The target was a BON domain-containing protein from Nitrospirillum amazonense, possibly represented by a single domain. The site comprised an N-terminal loop, the largely nonpolar face of the helix that follows it, and the end of a second helix.

Target sequence: MPRLPEVPLAFVVSAALRRHSLLSLQWLSVSGTGSEVTLRGRVDNWPLRTLAEHIAWAVPGVARVHNLVDVEP

Starting nanobody (VHH) sequence: QVQLQESGGGLVQAGGSLRLSCAASGGTSGIILMAWFRQAPGKAREFAAGIELGDDITDYEDSVKGRFTISRDNAKNTMYLQMNSLKPEDTAVYYCAAIVPTEEDDGDGYYLERYWGKGTQVTVSS

This is the structural model for those sequences.
């Protein structure tokens, strides 16, 4: 069965993170294979780290988020 | 609410070039990403190229890398696909797509909506 057309998941997650008003000044990067995305970088506090993961999970087709973001005020 | 209109398709000989345009209108300020998809006869629609609407970061399907270039103008309402070194296997209907996030008041209702244009035909002859 053909898959529905999708923009690559890491690209969509990265765009969503860069354009989010609370995360736009943070140093975040995204990589991924298949249905798994990996978040890396640095944010100022734990709520921002949680928000980044929440946004990644909101992208349709994401089955696993590997959150490697550091919290460094 | 976002409306997308493609143009620039046509008939071209192999090795030739075309430039596609996608004009966005309506609630365009919320668009975070625009992309081109293509659908060859008898095949599924597939991703070809995308551009993130902040820092203009781009991504390409492997078969078009080095031949296709996605870009947009300074007004940020029109996206382009420059297609060089065209091959017969590039023959397809090309669709513009845009992605817009929507967030509910409590923050738990974060969604991504995808909008599509009607498509423009590209035919590459030998």
């Amino acid at each position: 069965m053909p898959r529905l057309p999708e923009v690559p998941l890491a690209f969509v997650v990265s765009a969503a993170l860069r354009r989010h008003s609370l995360l736009s000044l943070q140093w975040l990067s995204v990589s991924g294979t298949g249905s798994e995305v990996t978040l890396r970088g640095r944010v100022d506090n734990w709520p921002l780290r949680t928000l980044a993961e929440h946004i990644a999970w909101a992208v349709p087709g994401v089955a696993r988020v590997h959150n490697l973001v550091d919290v460094e005020p | 609410q976002v409306q997308l209109q493609e143009s620039g398709g046509g008939l071209v000989q192999a090795g030739g070039s075309l430039r596609l345009s996608c004009a966005a209108s309506g609630g365009t300020s919320g668009i975070i990403l625009m992309a081109w998809f293509r659908q060859a006869p008898g095949k599924a629609r597939e991703f070809a190229a995308g551009i993130e609407l902040g820092d203009d970061i781009t991504d390409y399907e492997d078969s078009v890398k080095g031949r296709f270039t996605i870009s947009r103008d300074n007004a940020k309402n029109t996206m382009y696909l420059q297609m060089n070194s065209l091959k017969p296997e590039d023959t397809a209907v090309y669709y513009c797509a845009a992605i817009v996030p929507t967030e509910e008041d409590d923050g738990d209702g974060y969604y991504l909506e995808r909008y599509w244009g009607k498509g423009t035909q590209v035919t590459v002859s030998s």

Residues are numbered sequentially along each chain, not by an antibody convention. All structures and binding changes described here were computed, not measured.

In the starting design, binder framework residues F37, R45, F47 and W116 covered target loop P5–P8. Binder I32 and L33 (CDR1) and E52, D55 and D59 (CDR2) lined the first helix. In CDR3, Y110 and L112 reached the region of target I55–V59, and R114 engaged the loop. Each trial applied one or two swaps to the template, meaning the best design so far, and was compared with it. Swapped residues always belong to the binder.

## Trial 1: L33Y+G54E

L33 lay against target V7, F11 and V12, while G54 in CDR2 grazed target R19. The pair reduced predicted binding. The variant could not be placed reliably on the target, so its contacts were unknown. Tyrosine may have been too bulky for the space around L33.

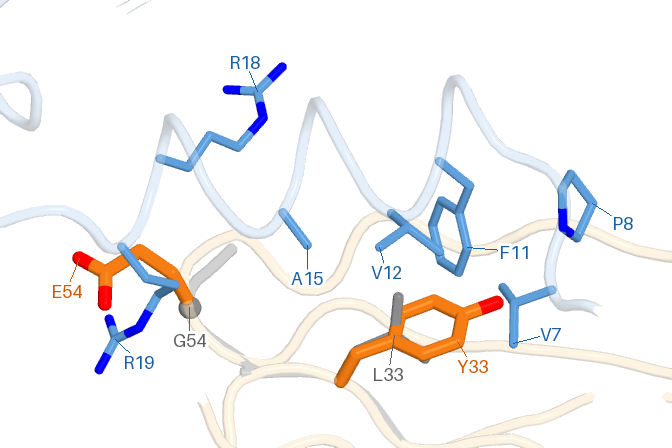
L33Y+G54E overlaid on the template's pose near target V7, F11, V12 and R19, with old side chains gray, new ones orange and target residues blue. Throughout, dashed lines are the polar contacts of just the one model drawn; the text counts only contacts that most of the models share.

## Trial 2: L33Y

The leucine contacting target V7, F11 and V12 was now replaced alone. Predicted binding was again reduced, and the binding mode was uncertain. L33Y was thus unfavorable by itself, plausibly because a rigid ring with a polar hydroxyl fitted this nonpolar patch poorly.

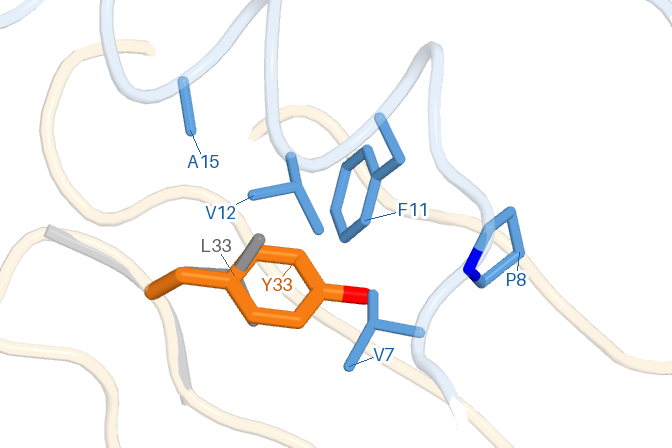
L33Y overlaid on the template's pose beside target V7, F11 and V12.

## Trial 3: R114H

R114 formed a salt bridge with target E6 and a hydrogen bond to the backbone of target P5. Histidine reduced predicted binding. No dependable complex emerged, but this shorter, mostly neutral side chain probably could neither keep those interactions nor replace them.

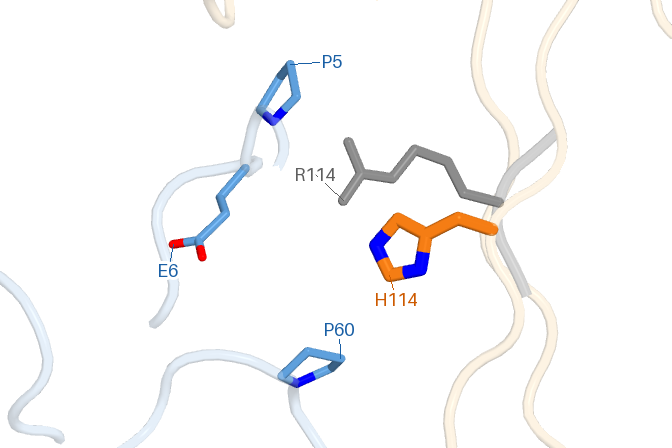
R114H with target P5, E6 and P60.

## Trial 4: L33W

Tryptophan replaced the leucine facing target V7, F11 and V12. Predicted binding was reduced, and the binder's placement was unresolved. Together with L33Y, this suggested that the patch lacked room for a large aromatic ring, however hydrophobic.

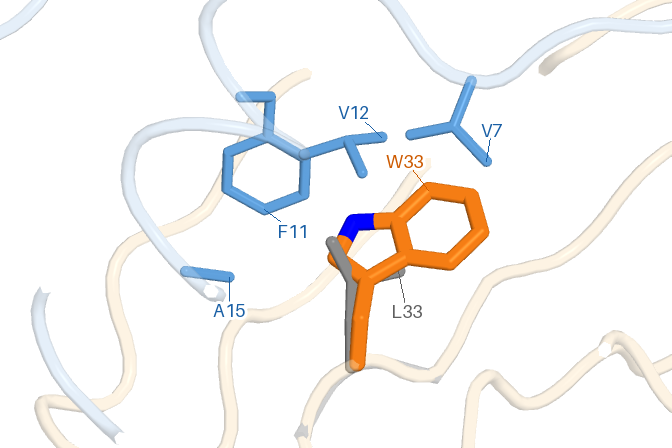
L33W overlaid on the template's pose among target V7, F11, V12 and A15.

## Trial 5: D108S

D108 in CDR3 made only marginal contact with target H54. Serine improved predicted binding, and the variant became the template. S108 had no persistent target contact, so the contacts did not explain the gain.

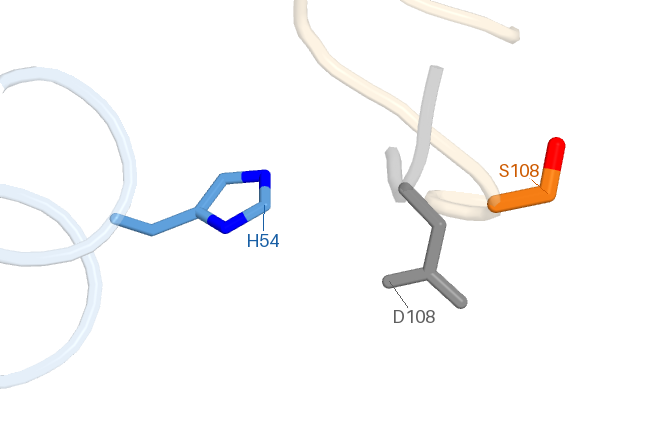
D108S near target H54.

## Trial 6: Y110S+R114Y

In the template, Y110 rested against target H20, I55 and A58, and R114 hydrogen-bonded to the backbone of target P5. Together the swaps reduced predicted binding. S110 only brushed target P60, while Y114 contacted target E6 and hydrogen-bonded to the target V7 backbone. Binder L112 gained contact with target V12, but binder I32, L33 and I99 lost target A16, V7 and V12, respectively. Losing the ring at 110 was a plausible cause, although neither swap was isolated.

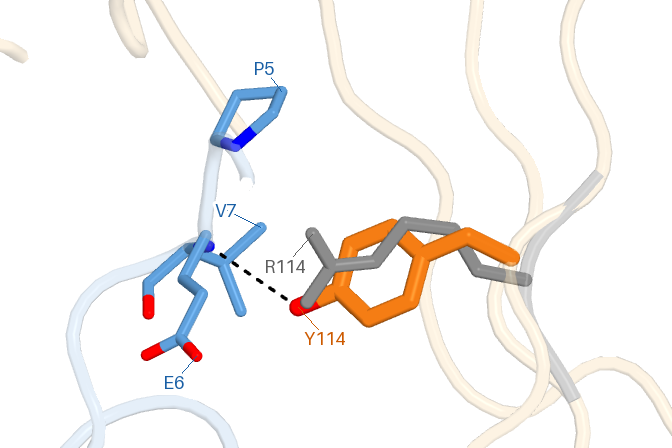
R114Y beside target P5, E6 and V7, with the template overlaid on the new pose.

## Trial 7: I32L+G54E

I32 touched target A15, A16 and R19, and G54 lay just within reach of that arginine. Predicted binding improved, and both swaps were carried forward. L32 kept the same partners and E54 formed a salt bridge with target R19, although binder I57 lost contact with target R18. The charge pair may have helped, but its effect could not be separated from that of the leucine.

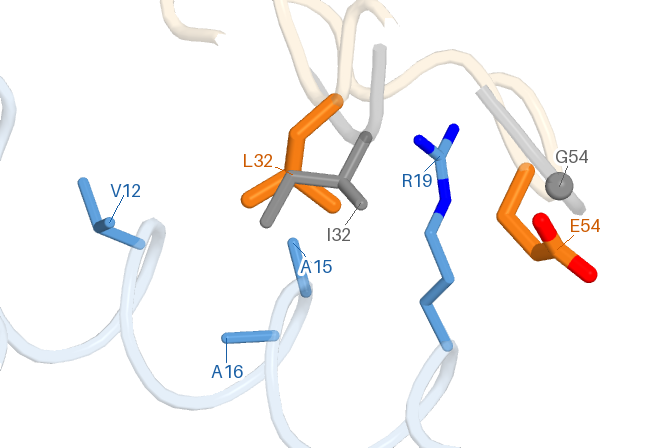
I32L+G54E with target V12, A15, A16 and R19.

## Trial 8: I99V+Y110G

In CDR3, I99 contacted target V7, and Y110 contacted target H20 and I55. Predicted binding was greatly reduced. V99 scarcely reached target V7, and G110 only skimmed target A58 and P60. Binder L32 also lost target A16, binder E54 its salt bridge, and binder E103 its hydrogen bond to target H20. Trimming both side chains probably loosened the wider interface.

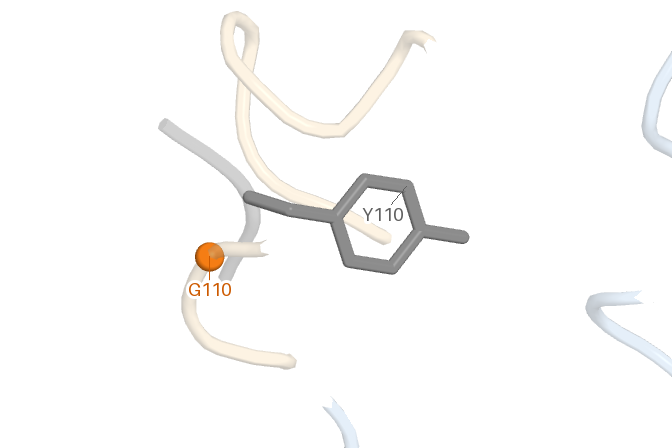
Y110G with the template overlaid on the new pose and no target residue near enough to draw.

## Trial 9: G109K+Y110G

G109 in CDR3 had no stable target partner, whereas Y110 lay against target H20 and I55. This combination reduced predicted binding. K109 reached target A58, which G110 hardly touched, and the binder lost the E54 salt bridge and E103 hydrogen bond. Lysine apparently could not make up for the missing aromatic surface.

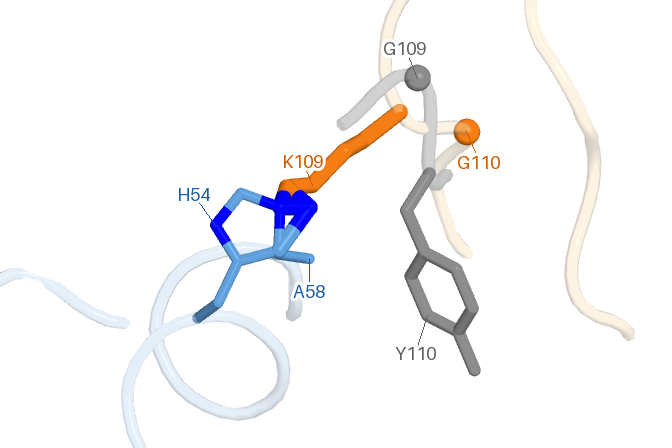
G109K+Y110G near target H54 and A58, with the template overlaid on the new pose.

## Trial 10: I57R+E103D

I57 in CDR2 grazed target F11, and E103 in CDR3 lay against target H20 and hydrogen-bonded to it. The result was reduced predicted binding. R57 met target R18, bringing two positive charges together, and the shorter D103 had no lasting contact. Either change could have been responsible.

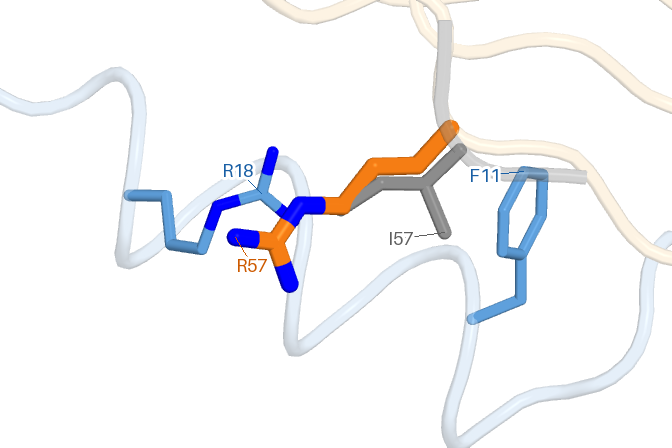
I57R beside target F11 and R18.

## Trial 11: I57A

I57, at the edge of target F11, was shortened to alanine. Predicted binding was reduced. A57 kept a similarly faint contact, while binder E103 lost its hydrogen bond to target H20. The local contacts offered no clear explanation.

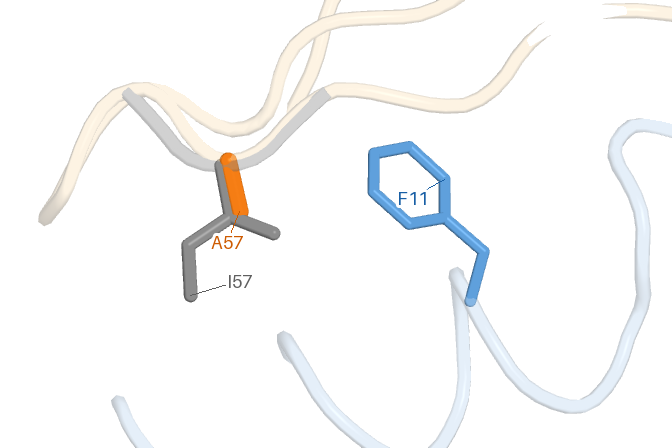
I57A beside target F11.

## Trial 12: D55W+T58I

In CDR2, D55 formed a salt bridge with target R18, and T58 lightly touched target F11. A large reduction in predicted binding followed, with no reliable model of the complex. Exchanging the arginine's acidic partner for a bulky ring was a likely cause, though T58I may have contributed.

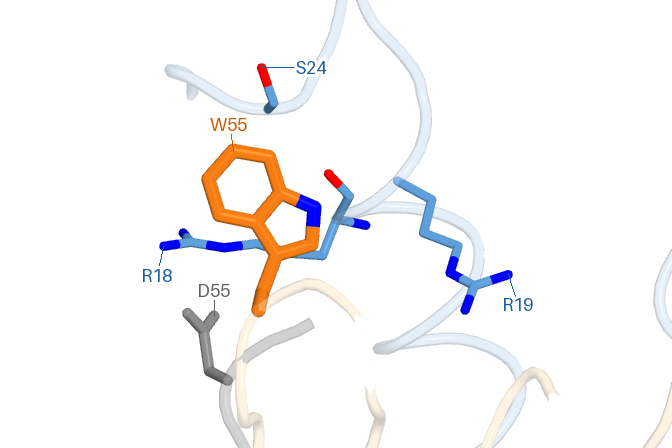
D55W with target R18, R19 and S24.

## Trial 13: E52I+R114Y

E52 sat against target F11 and A15, while R114 bonded to the target P5 backbone and paired with target E6. Predicted binding was greatly improved, and this variant became the template. I52 contacted target F11, S14 and A15. Y114 lay along target E6 and V7, hydrogen-bonding to the latter's backbone.

Binder I57, Y110 and L112 gained contacts with target R18, P60 and V12, respectively. Target R19 lost its salt bridge to binder E54 and its hydrogen bond to the binder I31 backbone, and binder L32 lost target A16. Isoleucine probably suited the nonpolar helix face better than a carboxylate, which is costly to remove from water. Neither swap was tested alone, however, and R114Y had also appeared in the unfavorable pair of trial 6.

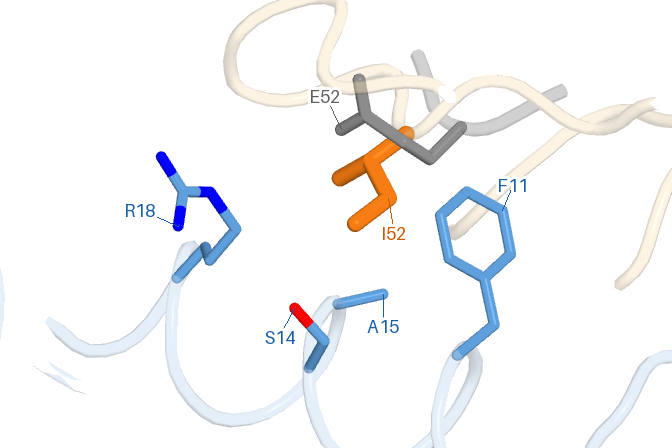
E52I with target F11, S14, A15 and R18.

## Trial 14: G109K+Y110G

This pair was repeated on the new template, where G109 still lacked a partner and Y110 contacted target A58 and P60. Once more, predicted binding was reduced. K109 touched target A58 and hydrogen-bonded to the backbone of target W57, V59 and V62, while G110 only grazed target P60. The added bonds seemingly did not offset the lost ring.

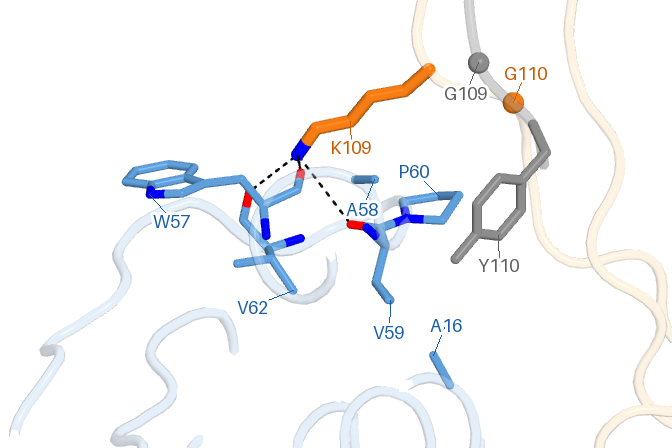
G109K+Y110G with target W57, A58, V59, P60 and V62.

## Trial 15: Y110G+Y111A

Y110 covered target A58 and P60, and its CDR3 neighbor Y111 just reached that proline. Replacing both sharply reduced predicted binding. G110 and A111 each made only glancing contact with target P60. Despite its minor direct contact, Y111 may have supported the shape of CDR3.

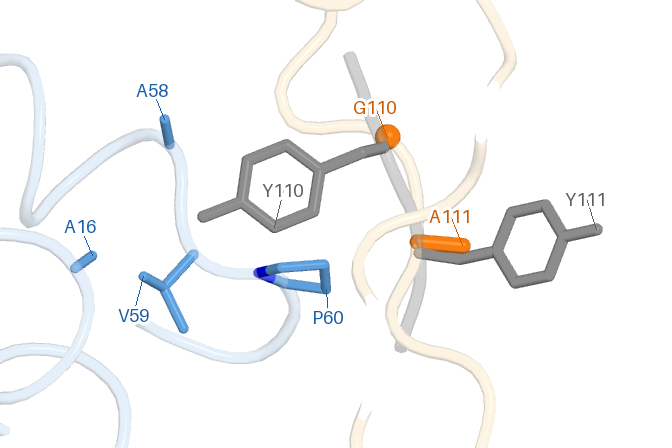
Y110G+Y111A near target A58, V59 and P60.

## Trial 16: Y110G

The tyrosine over target A58 and P60 was replaced alone. This reduced predicted binding, though less than the preceding pair. G110 retained little contact with either residue, while the backbone of binder G30 gained a hydrogen bond to target R19. The single swap isolated a contribution from Y110, probably through nonpolar contact or a less flexible loop.

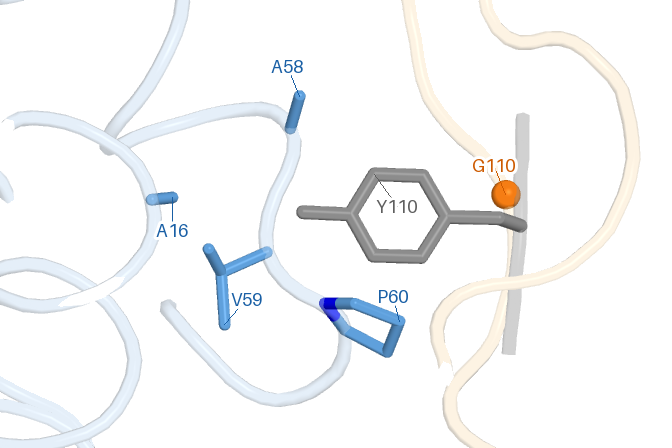
Y110G near target A16, A58, V59 and P60.

## Trial 17: T102N+G109K

Neither T102 nor G109, both in CDR3, consistently touched the target. Predicted binding was reduced by the pair. The new side chains also found no partners, although binder Y110 gained contact with target V59. The contacts left the loss unexplained.

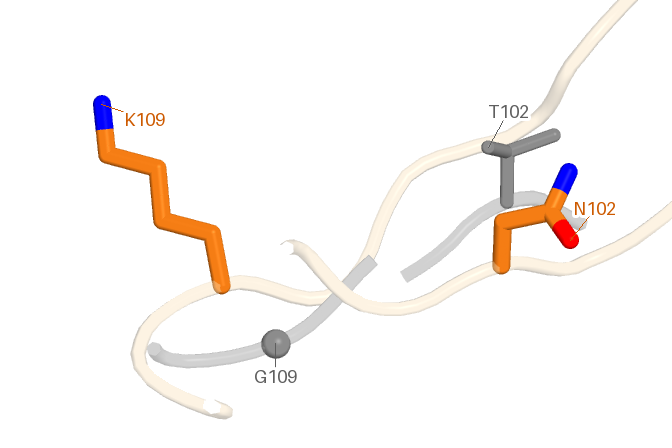
T102N+G109K, with no target residue near enough to draw.

## Trial 18: A35D+I57Y

A35 in CDR1 lay at the fringe of target V7, and I57 rested against target R18. These swaps strongly reduced predicted binding, and the complex could not be modelled with confidence. A charge beside nonpolar target V7 may have been costly, as may the extra bulk at binder position 57.

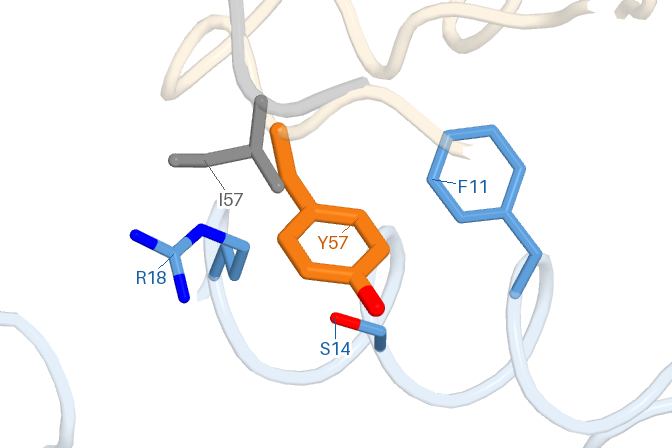
I57Y overlaid on the template's pose near target F11, S14 and R18.

## Final design

The best design overall came from trial 13 and carried I32L+E52I+G54E+D108S+R114Y. Its predicted binding was greatly improved over the start, and its interface was modelled with moderate confidence.

Final sequence: QVQLQESGGGLVQAGGSLRLSCAASGGTSGILLMAWFRQAPGKAREFAAGIILEDDITDYEDSVKGRFTISRDNAKNTMYLQMNSLKPEDTAVYYCAAIVPTEEDDGSGYYLEYYWGKGTQVTVSS

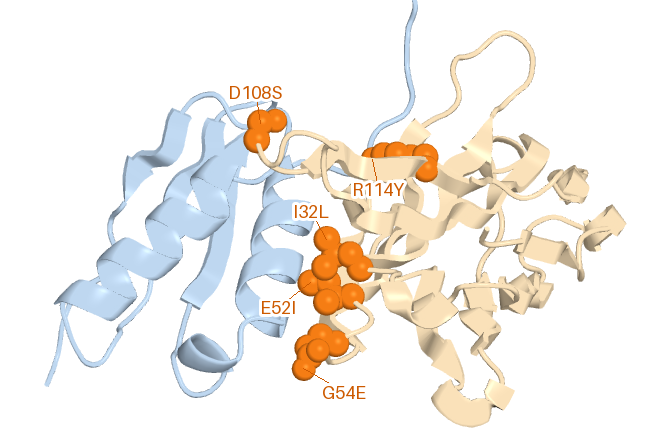
The final complex, with the target pale blue, the binder pale orange and side chains that differ from the start as orange spheres.

## What the predictions favored

The predictions favored a nonpolar center of moderately sized aliphatic side chains: binder L33 against target V7, F11 and V12, I52 against target F11 and A15, and L32 against target A15 and R19. Binder I99 and L112 extended this surface.

Aromatic residues suited the flanks. Binder F37, F47, Y114 and W116, with R45, covered target loop P5–P8, while Y110 covered target A58 and P60. Acidic residues suited the basic edge, where binder D55 paired with target R18 next to binder I57, and E54 touched target R19, though without a salt bridge in the final model. Serine was preferred to aspartate at binder position 108 for unclear reasons. Support for L32, E54, I52 and Y114 came only from paired swaps.

The predictions disfavored large aromatics at binder position 33, histidine at 114, alanine at 57 and every variant lacking Y110. Paired swaps also argued, less directly, against removing binder D55 or Y111, placing a positive charge beside target R18, or introducing an acid near target V7.